The target is an HNH endonuclease signature motif containing protein from Enterobacterales: MDQETLKSILKYDAFSGLFSWAVKRQKVVVGSVAGSKNSLGYVQIKISGKLYHAHRLAWLYVYGYMPEKEIDHINRIRDDNRIANLREATSQLNSLNTGIYKNNTSGSKGIYYNKRAKKWQAQILVDGKREYLGLYDDVKRADIAYRIANHFRLAKLD

The starting design is a 64-residue minibinder: MTEEEMEEELRGVVRQAHEDGKTRNEAVFLIIRAAETFPPEQWHMLFRVIPKLVRSKEMDNFVQ

Structure prediction before any mutation:
Amino acid sequence: MDQETLKSILKYDAFSGLFSWAVKRQKVVVGSVAGSKNSLGYVQIKISGKLYHAHRLAWLYVYGYMPEKEIDHINRIRDDNRIANLREATSQLNSLNTGIYKNNTSGSKGIYYNKRAKKWQAQILVDGKREYLGLYDDVKRADIAYRIANHFRLAKLD
Amino acid sequence: MTEEEMEEELRGVVRQAHEDGKTRNEAVFLIIRAAETFPPEQWHMLFRVIPKLVRSKEMDNFVQ
């Protein structure tokens, strides 16, 4: 399974964490939410007879590579598959290293280069919670996304 | 496109988001996605348009 194949079958909304079907399949309505929760609380999606964990598909969809390690849910809610709520088993160390990788345009708090995705990632902190904005080929596009979100000042969580 | 056309396109995004029952934060993310489609030579207009949109009646709909 690669990113292009995944995107041809499913649509992922990074803000809800939900997949929906992009193509008609047996007994599936285009646009309907894909997947079902297993007995352990993880969402699984059946594609061509094989079950995939939705959190791993979300990672592939967003970053363009399948993680080699396990993916953790940061808030421990196993069906919350928003990309901002997912991390690799070593992501705590990588998050510290990400803080060291300032982008060349600003040393900006919300923009960094994601080496494994080979793209610029934009994010913004809202009440100490990271909100994912986008992943871009160009640092200027990441900066635009950050500045728009910052100007509107996303609503605080209660 | 002109600055006025960009502003109206983004106001339309906000109206549609409200009609679709999106939250204010979801509308902001939709604005970001729409802005990603603009040509790089027009990005300077965003810095004038976005402050107007922040104060717009369309954005006020999410507080009612």

The site centres on a helical stretch of the target from Lys140 to Lys156, with target Phe15 and the strand residues Glu131, Leu133 and Tyr136 alongside. The binder covers it mainly with its second and third helices. Every structure and binding outcome here is a prediction from a modelled complex, not a measurement. Each step mutates the template, meaning the best design so far. Residues belong to the binder unless assigned to the target.

## Step 1: N25I, V28T, L46R

Owing to N25I, V28T and L46R, the predicted complex weakens greatly. In the template, Asn25 hydrogen-bonds to the backbone of target Ala155, Val28 meets target Phe152 and Leu154, and Leu46 grazes target Ile144. The variant cannot be placed reliably, perhaps because it brings polar groups against nonpolar ones.

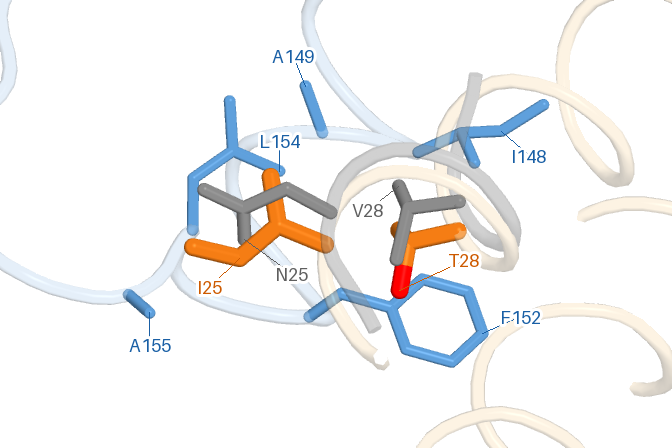
N25I and V28T near target Phe152, Leu154 and Ala155, with old side chains gray, new ones orange and target residues blue. Each close-up shows one of several predicted models, with close polar atoms joined by dashes; the text counts only contacts that most of the models share.

## Step 2: R33I

With R33I, predicted binding is essentially unaffected. Arg33, in helix 2, touches target Phe15 and hydrogen-bonds to target Tyr136 and the backbone of target Leu133. Isoleucine makes no lasting contact, and the binder sits differently. The contacts do not explain this tolerance, and the template stays.

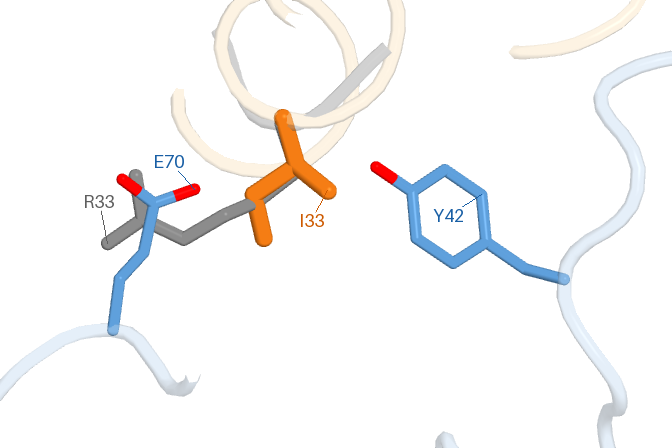
R33I with target Tyr42 and Glu70.

## Step 3: I32W

Applied to the template, I32W disfavors modelled binding. Ile32 fits helix 2 against target Ala145, Ile148 and Ala149. The tryptophan variant has no dependable placement, suggesting that an indole ring is too bulky between these helices.

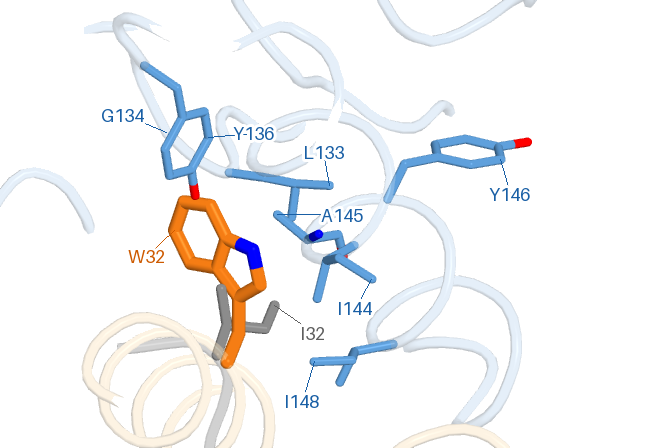
I32W among target Tyr136, Ile144, Ala145 and Ile148.

## Step 4: N25Y

When N25Y is tried, binding holds steady in the model. Tyrosine trades this helix 2 position's contacts with target Leu154 and Ala155 for a hydrogen bond to target Glu131, while Val28 and Phe29 leave target Leu154. Gains and losses may cancel, and the mutation is not kept.

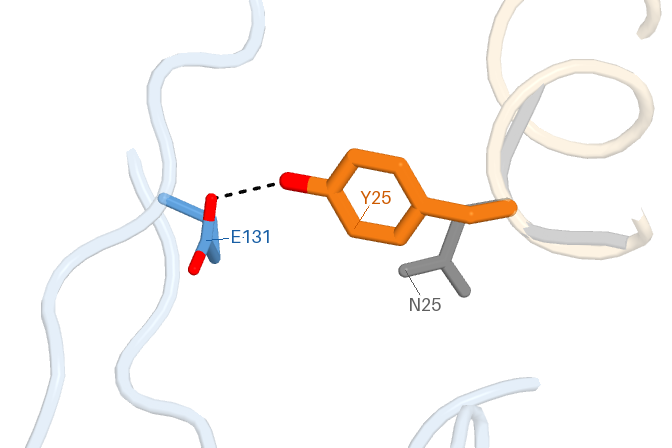
N25Y beside target Glu131.

## Step 5: L53Y

After L53Y, the predicted complex is about as strong as before. Leu53, in helix 3, rests against target Phe152, whereas tyrosine finds no consistent partner. Other side chains around that ring may compensate. The template keeps leucine.

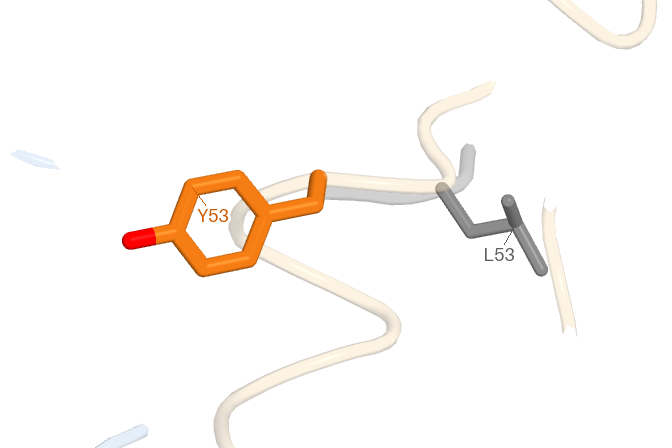
L53Y, with no target residue near enough to draw.

## Step 6: E36R, F38Y, L46R

With E36R, F38Y and L46R, predicted binding suffers badly, and the binder's position becomes uncertain. In the template, Glu36 hydrogen-bonds to target Tyr136, while loop residue Phe38 has no regular partner. The new arginines may be repelled by target Lys140 and Arg141, though no mutation is isolated.

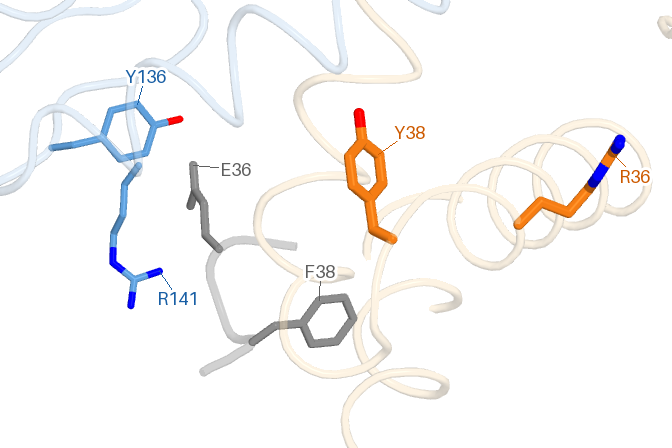
E36R and F38Y near target Tyr136 and Arg141.

## Step 7: R33D, L46E, M59T

Applied together, R33D, L46E and M59T strongly disfavor computed binding, leaving no trustworthy arrangement. Losing Arg33 is tolerated in step 2, so likelier causes are the new carboxylates near nonpolar surface, or the shortening of Met59, which reaches target Phe152 from helix 4.

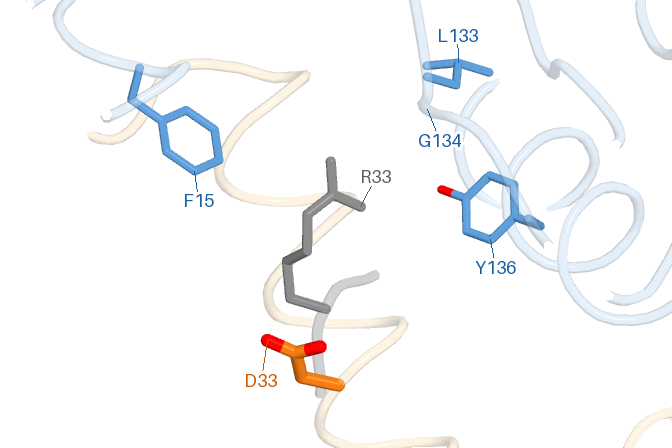
R33D with target Phe15, Leu133 and Tyr136.

## Step 8: N25M

When N25M is tried, modelled binding rises sharply, and the variant becomes the template. Like tyrosine, methionine leaves target Leu154 and Ala155 for target Glu131, so that switch alone is an unlikely explanation. Here Val28 also gains target Ala149, and Phe47 gains target Ile148 and His151. The flexible, unbranched side chain may let both helices settle more snugly.

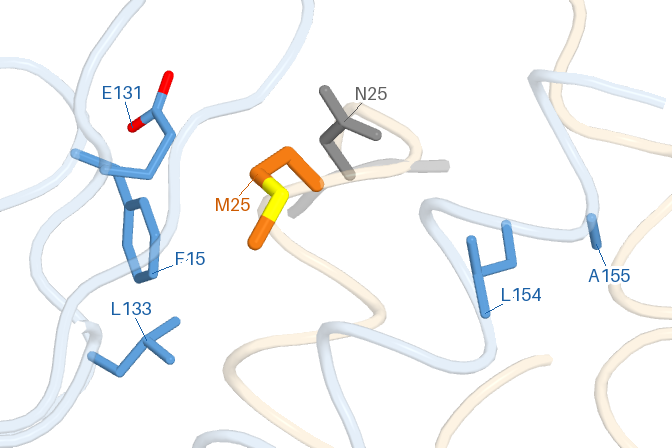
N25M among target Glu131, Leu133, Leu154 and Ala155.

## Step 9: R24F, L53V

Owing to R24F and L53V, the predicted complex weakens severely and has no reliable geometry. Both original residues touch target Phe152, and Arg24, in helix 2, also hydrogen-bonds to its backbone. A phenyl ring cannot donate that bond and valine has less reach, so either could matter.

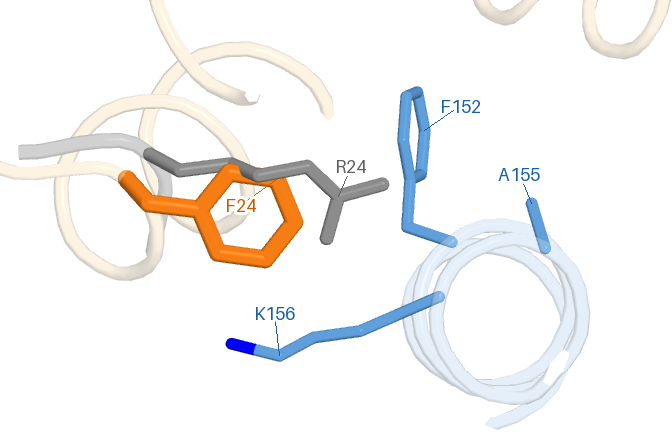
R24F near target Phe152, Ala155 and Lys156.

## Step 10: F38Y, L46F

With F38Y and L46F, predicted binding suffers. Tyr38 lacks the backbone hydrogen bond that Phe38 makes to target Arg141 in this template. Phe46 engages target Ile144 more fully than leucine does, but Phe47 loses target Ile144, Ile148 and His151. The added ring may pry its neighbour away.

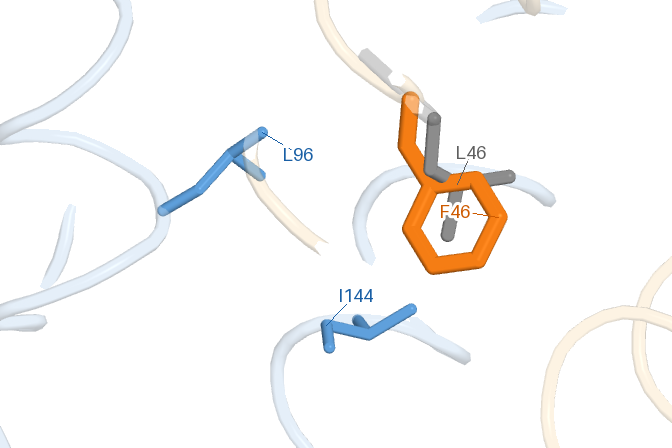
L46F with target Leu96 and Ile144.

## Step 11: I31L, L53A

Applied to the template, I31L and L53A heavily disfavor modelled binding. Leu31, in helix 2, still meets target Phe152, but Ala53 does not, and Met25 and Phe47 lose contacts too. Since Tyr53 gives up the same ring harmlessly in step 5, the cause may be lost bulk at 53 or altered branching at 31.

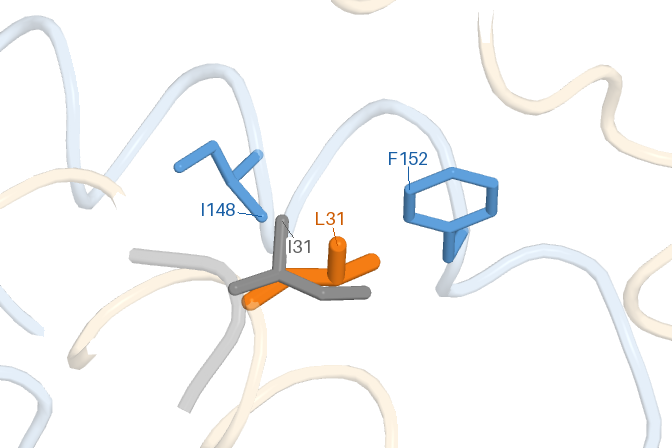
I31L beside target Ile148 and Phe152.

## Step 12: R24F

When R24F is tried alone, binding drops steeply in the model, and the binder again lacks a credible placement. This mutation is therefore sufficient for a loss like that in step 9. Arginine's hydrogen bond to the backbone of target Phe152 is probably an anchor that a nonpolar ring cannot replace.

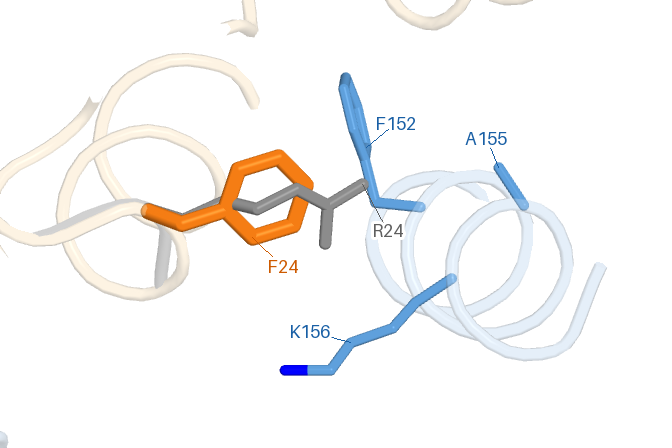
R24F with target Phe152, Ala155 and Lys156.

## Step 13: E26I, I50V, P51F

Owing to E26I, I50V and P51F, the computed complex weakens greatly. In the template, Glu26 touches target Phe15, Ile50 lies against target Ile148 and His151, and Pro51 brushes that histidine. A shorter residue beside a much larger one may spoil the fit of helix 3, but the variant's structure is too uncertain to tell.

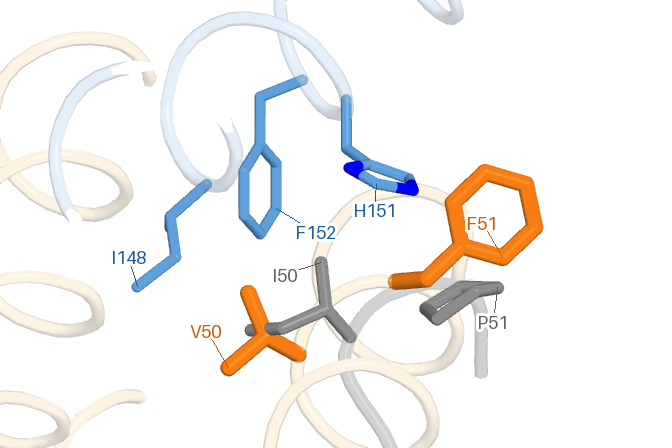
I50V and P51F near target Ile148, His151 and Phe152.

## Step 14: E36L, F47M

With E36L and F47M, predicted binding improves, and both enter the template. Leu36, in helix 2, exchanges the hydrogen bond to target Tyr136 for packing against target Tyr136, Arg141 and Ile144. Met47 keeps only target Arg147 among phenylalanine's partners, while Pro51 closes on target His151. Leucine plausibly suits this partly nonpolar patch, although the credit cannot be divided.

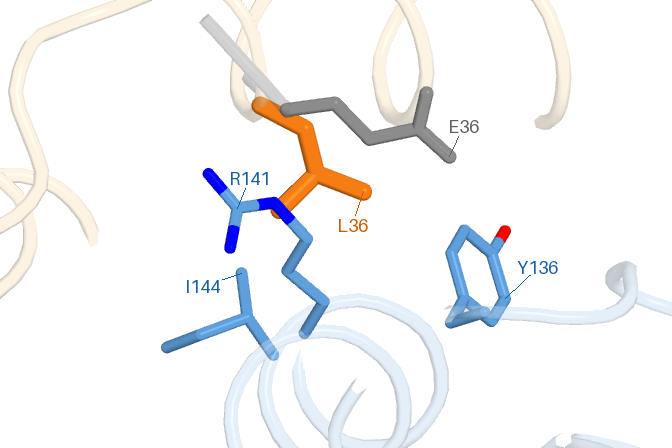
E36L among target Tyr136, Arg141 and Ile144.

## Step 15: R24A, E41Q, L46I

Applied to the template, R24A, E41Q and L46I strongly disfavor predicted binding. Ala24 loses both the hydrogen bond and the packing with target Phe152, and the binder shifts. Gln41 stays unengaged, and Ile46 meets target Ile148. In light of step 12, the missing arginine is the likeliest cause.

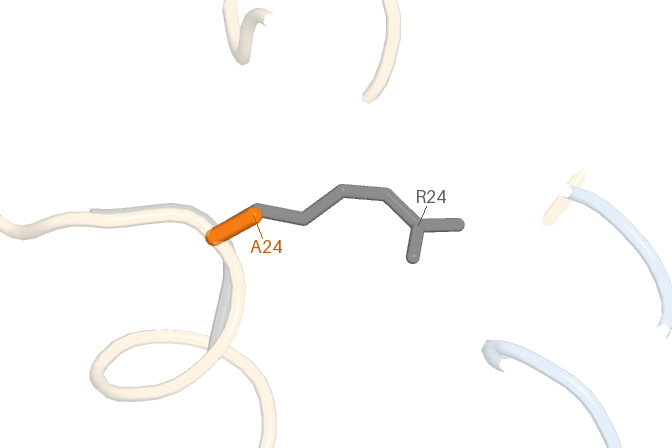
R24A, with no target residue within drawing range.

## Step 16: E41S, V54A, V63L

When E41S, V54A and V63L are tried, modelled binding rises, and all three are kept. Positions 41 and 63 make no lasting target contact before or after. Ala54 retains target His151 and Phe152, Met47 gains target Ile144, and Ile50 gains target Phe152. Arg24 moves its packing from target Phe152 to target Lys156. The smaller alanine may let helix 3 approach more closely.

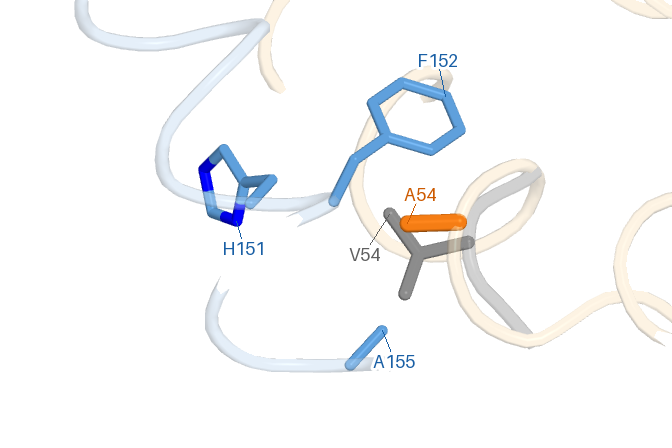
V54A beside target His151, Phe152 and Ala155.

## Step 17: H44P

After H44P, the predicted complex stays much as before. Neither residue holds on to the target. Proline usually disrupts helices, but may be tolerated this early in helix 3. The template retains histidine.

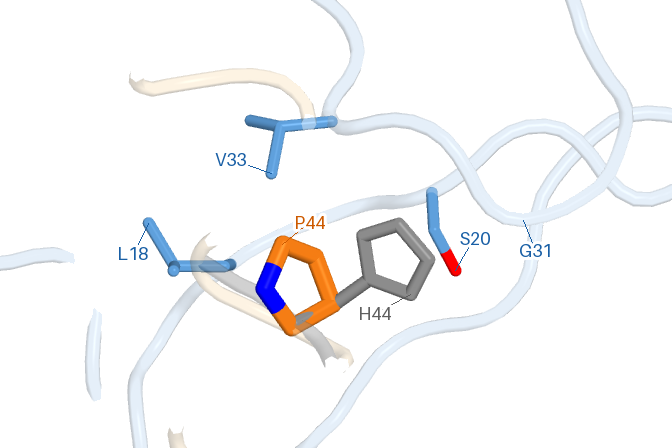
H44P with target Leu18, Ser20, Gly31 and Val33.

## Step 18: W43I, A54V

With W43I and A54V, predicted binding suffers. Trp43, in helix 3, spans target Lys140, Arg141 and Ile144, whereas isoleucine reaches only the last. The contacts gained in step 16 also disappear as valine returns. This supports a preference for alanine at 54, though losing the broad indole may matter as well.

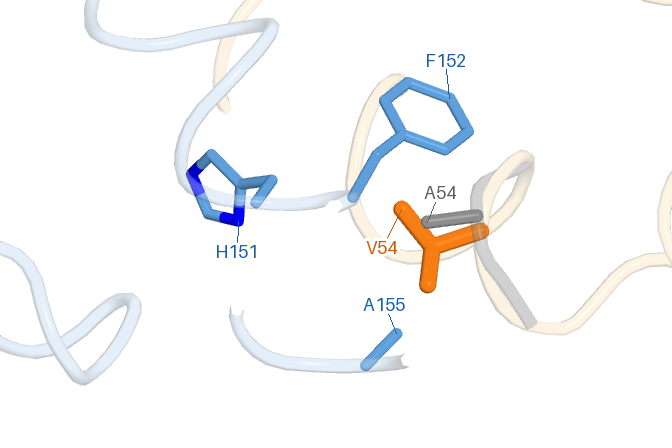
A54V beside target His151, Phe152 and Ala155.

## What the target wants

The best design carries N25M, E36L, E41S, F47M, V54A and V63L, and is predicted to bind far better than the start: MTEEEMEEELRGVVRQAHEDGKTRMEAVFLIIRAALTFPPSQWHMLMRVIPKLARSKEMDNFLQ

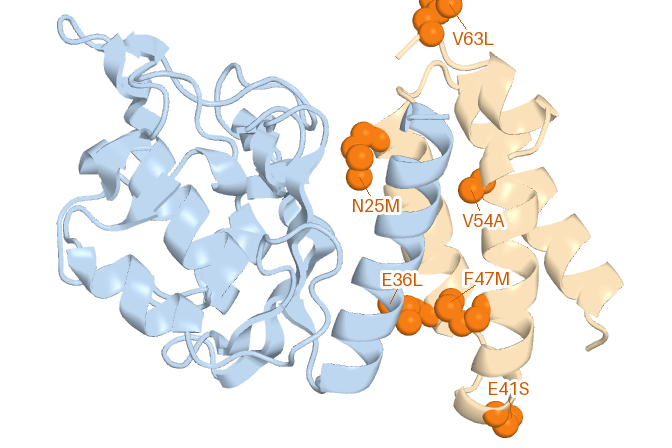
The final complex, with the target pale blue, the binder pale orange and the mutated side chains as orange spheres.

The predictions favor a largely nonpolar face around the target helix. Val28, Ile31, Ile50, Leu53, Ala54 and Met59 surround target Phe152, while Ile32 fits against target Ala145 and Ile148. At one end, arginine is favored at 24, apparently for its hydrogen bond to the target backbone, and methionine at 25 gives the clearest single gain. Further along, the favored combination has leucine at 36, tryptophan at 43 and methionine at 47 around target Ile144. These three preferences, like that for a small residue at 54, rest on combined mutations.

The predictions argue against replacing Arg24 or putting a bulky ring at 32. More tentatively, they disfavor charged or aromatic residues at 46 and smaller side chains at 53.